Interviewer: The target is a DUF4259 domain-containing protein: MGTWDIGPFDNDTAADFSGELDEAPEGEREAVIRRALLSAIDTRDDLDSDIAAEAVAAAALVCAQCPPGEPVTTPYGPDLPVPRLPDDLRELALRALDRVVTEPSELLELWSETDEAGPWRETIARLRTPLLPPPPA

The starting nanobody, numbered sequentially like the target, is: EVQLVESGGGLVQAGGSLRLSCAASGSTRSIFYGGWYRQAPGKQRVVVASIDSSGGTYYSNSVKGRFTISRDNAKNTVYLQMNSLKPEDTAVYYCWLEFSPGDIYWGQGTQVTVSS

Backbone model:
């Protein structure tokens, strides 16, 4: 997997995921995002780095719809608008990001072998912050 | 059922320190993720710091260098050491603990008031 920075779309897998979203009919884009998140969540064995990278990209799109989450503005993100996503995708995105940073995870292992491990973990933490539910009333 | 017990808040002068703690009761599972967010009156909540199962930490820019999050796995507790406190740190501080992905429990909140 080609990777050029720590951002959610700074790799070939995430860029390909953006292309998949742009090719999908508008009414099916939620399902594409949901499927990417669930693929990571449902992986019981070592989480393949391609599955993890796609899940991080999907979570970034969900995060972008959750104030104060940041919009996805990179040219490697999808060109077409992502429709308003259902509220339950917030919980799935949080679970997927947590799975990505839980051993066994190939993407986590690969970043841990680099000087960018800390900055990459901070990127994941930044994405999960807007996804946290509010405290109970 | 798991319950979180928060402690350590209160009133402190600017420049002072407080140590918040968040302990889980009713669980034998290790903490997967834990953290603190705060909410000042009329403001949105902000995650202040978090710590993962590997000891990796995150801090918001407003507290980096002043706050330190840590954990004690034997006590199922996370701590937030808050140094060099400023009036803008005044908020209700809420802890959360996760014992598996998506299994989140929240504290009831602890008031921290920093006087100038």

Designer: Every structure and binding outcome here comes from prediction, not measurement.

Interviewer: The first edit is P101→I, in the binder's CDR3, where proline rests against target D98. What happens?

Designer: Predicted binding is about the same, so the starting design remains the parent. Isoleucine touches target R95, D98 and R99, and binder I104 meets target P133, but the added contact brings no clear benefit.

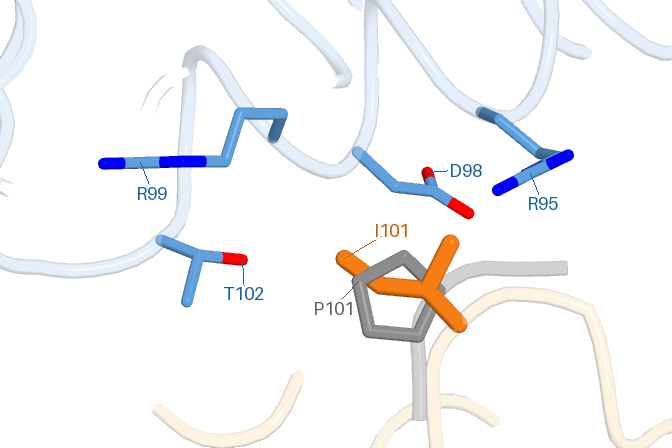
P101→I is shown with target R95, D98, R99 and T102, with the old side chain gray, the new one orange and the target's residues blue. Dashes in these pictures mark polar contacts in a single prediction; the discussion ignores those that don't recur across predictions.

Interviewer: What about P101→W, at that same spot by target D98?

Designer: The calculation disfavors it. No reliable pose emerges, so I can only suggest that tryptophan is too bulky here.

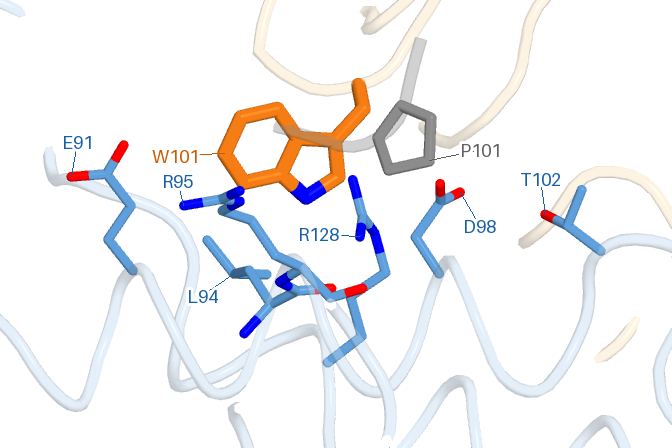
P101→W is shown with target E91, L94, R95, D98, T102 and R128.

Interviewer: In CDR1, Y33 lies against target R128. How does Y33→D fare?

Designer: It is predicted to impair binding. The pose is uncertain, but a short acid may be a poor substitute for a ring lying along arginine, despite the complementary charge.

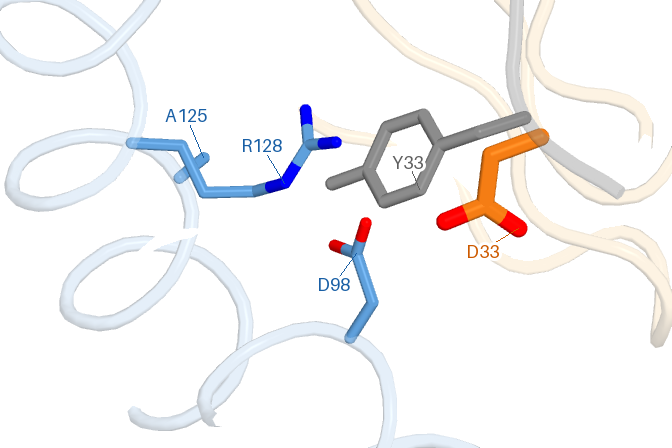
Y33→D is shown with target D98, A125 and R128.

Interviewer: Binder E98, in CDR3, forms a salt bridge with target R128 but sits near the like-charged target D98. What does E98→H do?

Designer: This design is expected to be a weaker binder. It cannot be placed with confidence, though losing the bridge plausibly costs more than easing the repulsion gains.

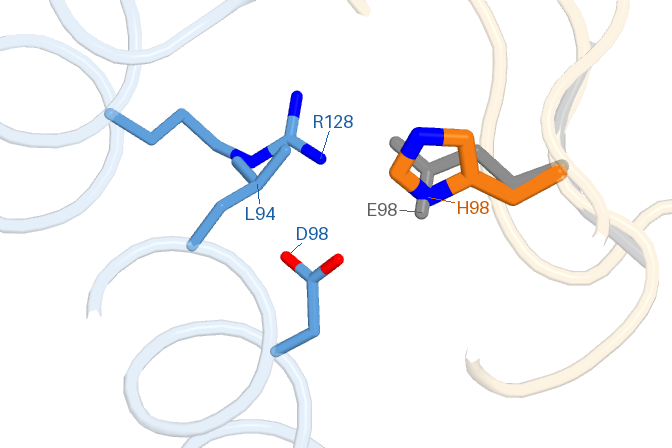
E98→H is overlaid on the parent's pose, beside target L94, D98 and R128.

Interviewer: G56, in CDR2, has no consistent contact with the target. What comes of G56→F?

Designer: It is predicted to improve binding, and this design becomes the parent. Phenylalanine lies against target R121 and E122, probably covering the hydrocarbon stretches that these long, charged side chains offer. Elsewhere, binder R45 gains contact with target P134, and binder I104 with target P133.

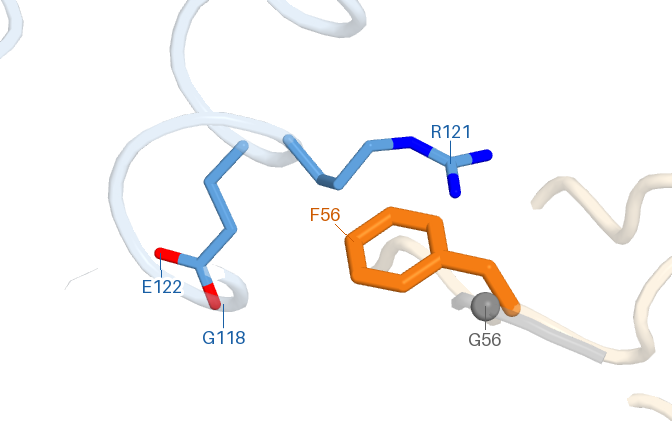
G56→F is shown with target G118, R121 and E122.

Interviewer: On this parent, what does P101→V do at the binder's contact with target D98?

Designer: Predicted binding is essentially unchanged, and proline stays. Valine touches target R95 and D98. As with isoleucine, a modest aliphatic side chain seems to fit without adding much.

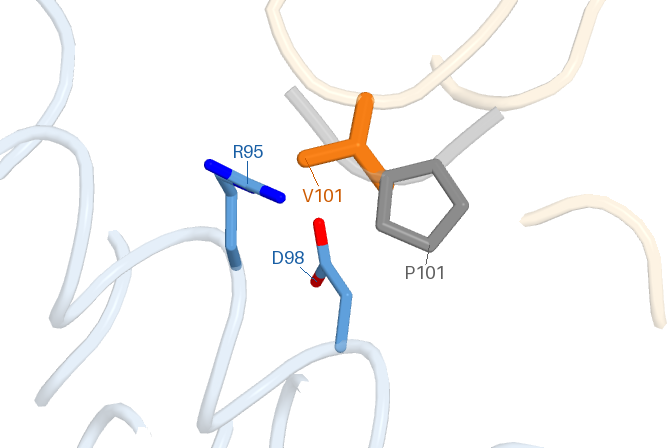
P101→V is shown with target R95 and D98.

Interviewer: And F56→V, replacing the binder's ring on target R121 and E122?

Designer: It is disfavored by the calculation. Valine still reaches R121 but not E122, suggesting that it covers too little surface. Binder R45 also loses its hydrogen bonds to the backbone of target L132 and P133, while gaining contact with P135.

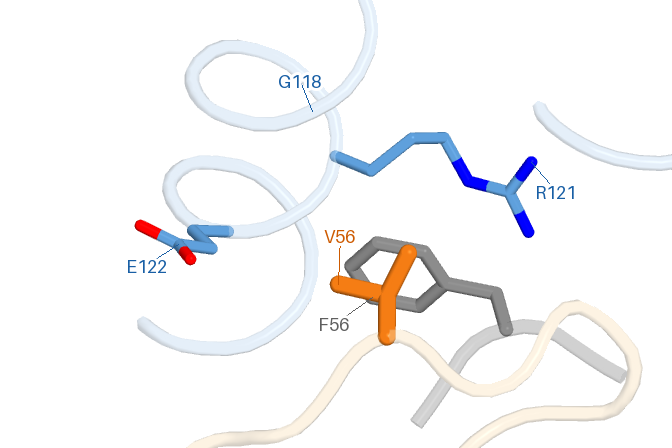
F56→V is shown with target G118, R121 and E122.

Interviewer: Y33→H + E98→S changes both the ring against target R128 and the acid paired with it. What is the result?

Designer: The pair is predicted to impair binding. Histidine still touches R128, while serine has no stable partner. Binder Y37 leaves target P135 for T129 and L132, hydrogen bonding to the T129 backbone. The missing salt bridge is a likely cause, though neither edit is isolated.

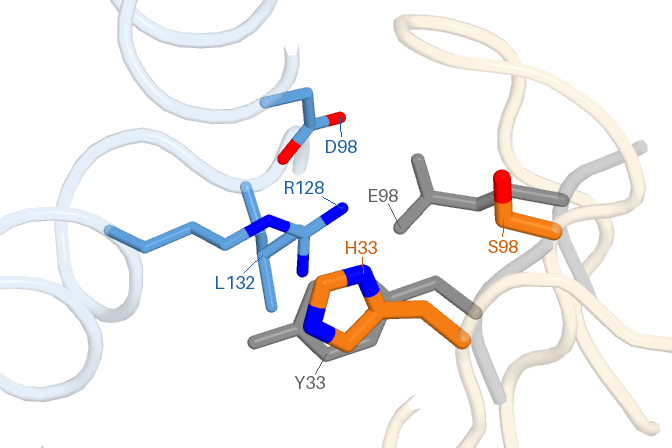
Y33→H + E98→S is shown with target D98, R128 and L132.

Interviewer: What about F56→E + P101→W, where the old residues touch target R121 and E122, and target D98, respectively?

Designer: That design is expected to be a much weaker binder, and it has no dependable pose. P101→W is already disfavored alone on the earlier parent. Glutamate may add to the harm by removing the ring and bringing negative charge near target E122.

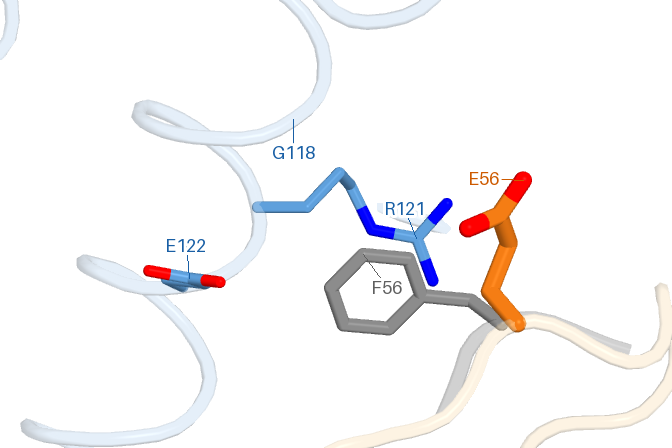
F56→E is overlaid on the parent's pose, beside target G118, R121 and E122.

Interviewer: G102, in CDR3, makes no lasting target contact. How does G102→W fare?

Designer: It is predicted to improve binding greatly and is carried into the new parent. Tryptophan settles against target R90, E91, L94 and P133, probably burying a broad surface between the helix and the proline-rich tail. That apparently outweighs what is lost: binder R45 trades its hydrogen bonds to the target backbone for contact with P135, and binder W106 leaves target P133.

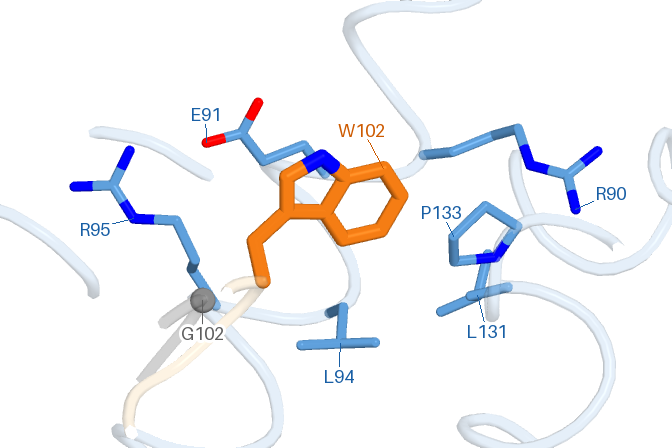
G102→W is shown with target R90, E91, L94, R95, L131 and P133.

Interviewer: S54, in CDR2, only grazes target R121. What does S54→D do?

Designer: The calculation disfavors it. Aspartate just brushes target V101 and R121, forming no salt bridge. The contacts explain little, although partly shielding an unpaired charge from water could be costly.

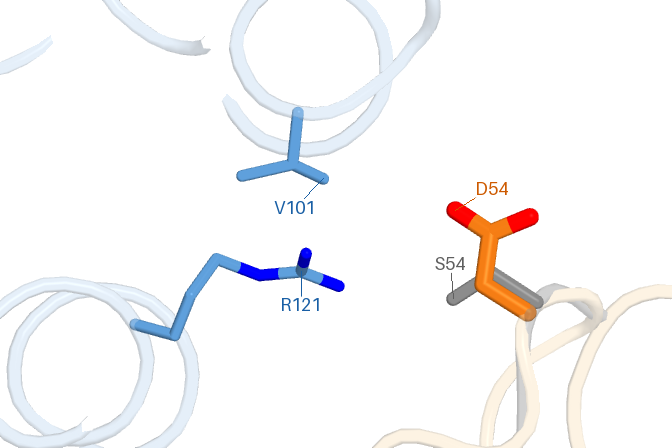
S54→D is shown with target V101 and R121.

Interviewer: Y58, also in CDR2, lies across target E122, A125 and R126. What happens with Y58→P?

Designer: The prediction is about level with the parent, which is kept. Proline retains only the A125 contact, while binder W102 gains a hydrogen bond to target E91. Either that compensates, or tyrosine's wider reach matters little.

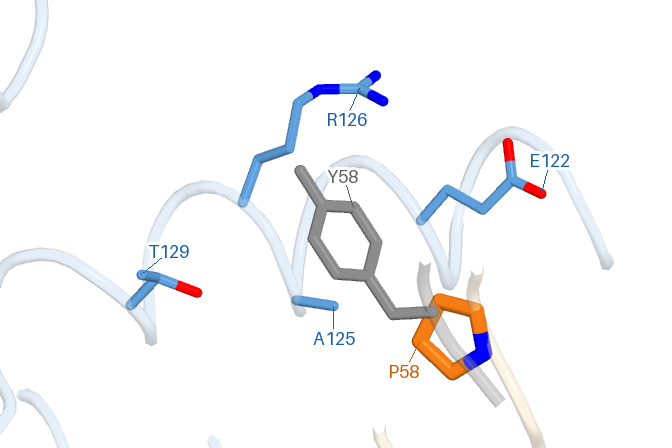
Y58→P is shown with target E122, A125, R126 and T129.

Interviewer: F56→W + E98→V alters the ring on target R121 and E122 and the acid bridging to target R128. How does it compare?

Designer: It is predicted to impair binding severely, and no trustworthy pose results. Valine cannot form the salt bridge, which may explain the drop, but whether tryptophan alone would suit binder position 56 remains open.

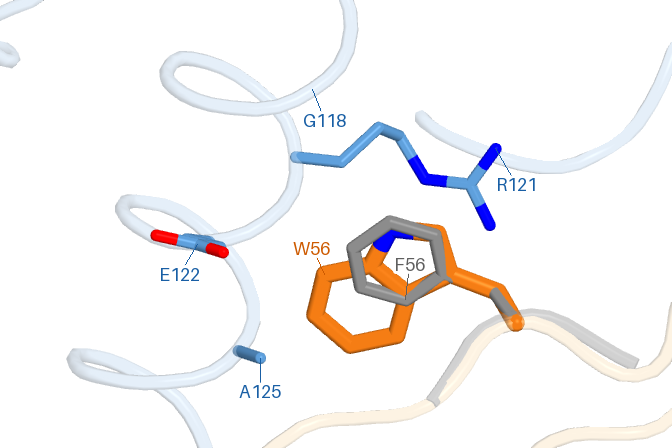
F56→W is overlaid on the parent's pose, beside target G118, R121, E122 and A125.

Interviewer: And Y58→L + E98→D, changing the tyrosine on target E122, A125 and R126 along with that same partner of target R128?

Designer: The calculation strongly disfavors it. Leucine touches target E122 and A125, the new aspartate still bridges to R128, and binder Y33 gains contact with target D98. These contacts do not account for so large a loss. The shorter acid might make a poorer bridge, but leucine could also contribute.

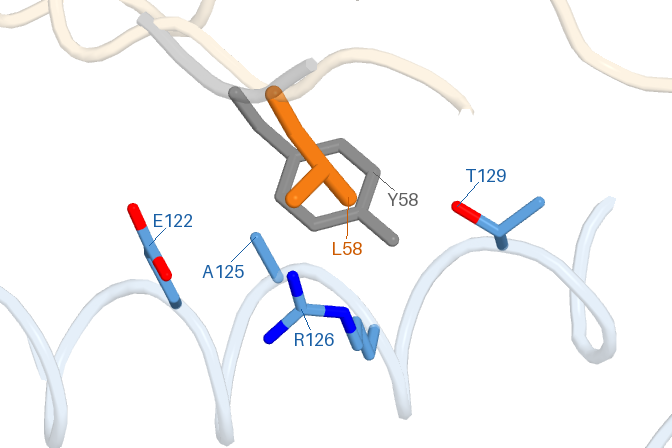
Y58→L is shown with target E122, A125, R126 and T129.

Interviewer: F32, in CDR1, leans on target D98, while G55, in CDR2, has no regular target contact. What comes of F32→H + G55→D?

Designer: This design is expected to be a stronger binder, and both edits pass into the parent. Histidine hydrogen bonds to target D98, plausibly suiting a carboxylate better than phenylalanine does. Binder D55 finds no consistent partner, but an indirect effect is possible, so the credit belongs to the pair.

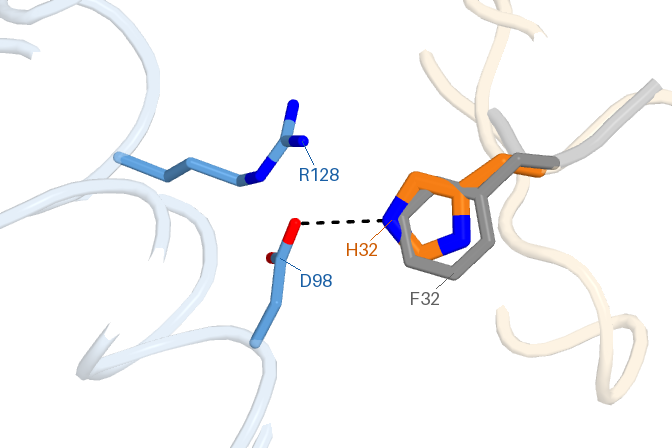
F32→H is shown with target D98 and R128.

Interviewer: D52, in CDR2, forms a salt bridge with target R121, and W96, in CDR3, sits against target L132. What about D52→E + W96→D?

Designer: It is expected to be a far weaker binder. Glutamate keeps the bridge, but aspartate hardly reaches L132. Binder H32 loses its hydrogen bond to target D98, and binder Y37 and W106 rearrange their contacts around the target's tail. Putting a charge in place of a large ring beside leucine is a likely problem, although the edits are not separated.

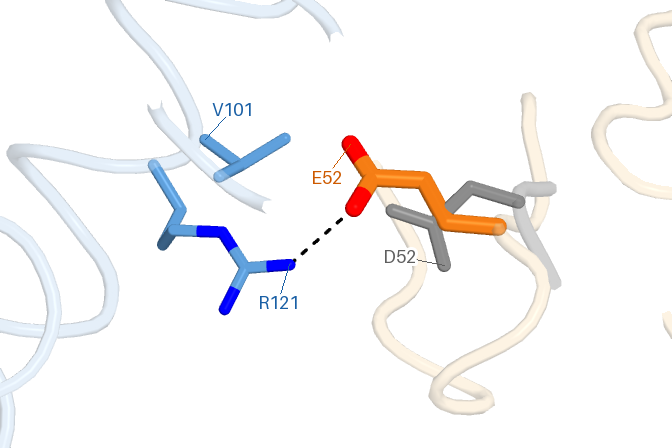
D52→E is shown with target V101 and R121.

Interviewer: Which design comes out best overall?

Designer: The one carrying F32→H + G55→D + G56→F + G102→W. It has a confidently modelled interface and is predicted to bind far better than the starting design.

Its sequence is: EVQLVESGGGLVQAGGSLRLSCAASGSTRSIHYGGWYRQAPGKQRVVVASIDSSDFTYYSNSVKGRFTISRDNAKNTVYLQMNSLKPEDTAVYYCWLEFSPWDIYWGQGTQVTVSS

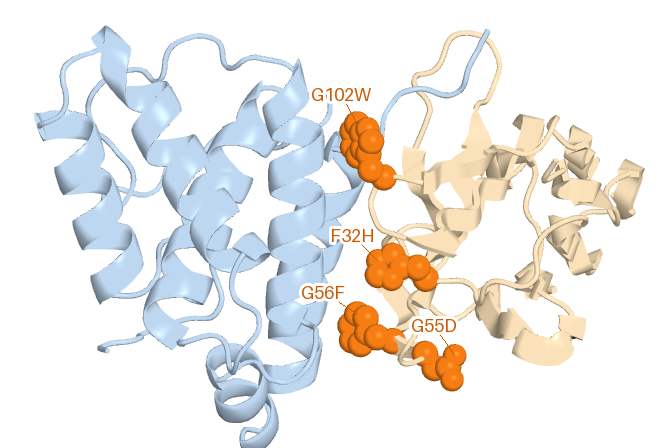
The final complex is shown with the target pale blue, the binder pale orange and the side chains that differ from the start as orange spheres.

Interviewer: So what does this target want from a binder?

Designer: The predictions favor aromatic rings in particular places: above all tryptophan at binder position 102, against target R90, E91, L94 and P133, and then phenylalanine at 56, over target R121 and E122. They also favor histidine at 32, hydrogen bonding to target D98, at least alongside aspartate at 55.

They favor keeping binder Y33 and E98 on target R128 and, less certainly, binder W96 on target L132. Every design that replaces E98 is disfavored, though most carry another edit. In the model, binder D52 and K64 pair with target R121 and E122, while binder Y37, I104 and W106 line the proline-rich tail.

Binder position 58 tolerates proline, and 101 accepts valine or isoleucine. The calculations argue against tryptophan at 101, valine at 56, and aspartate at 33 or 54: a nearby target arginine is not reason enough to add an acid.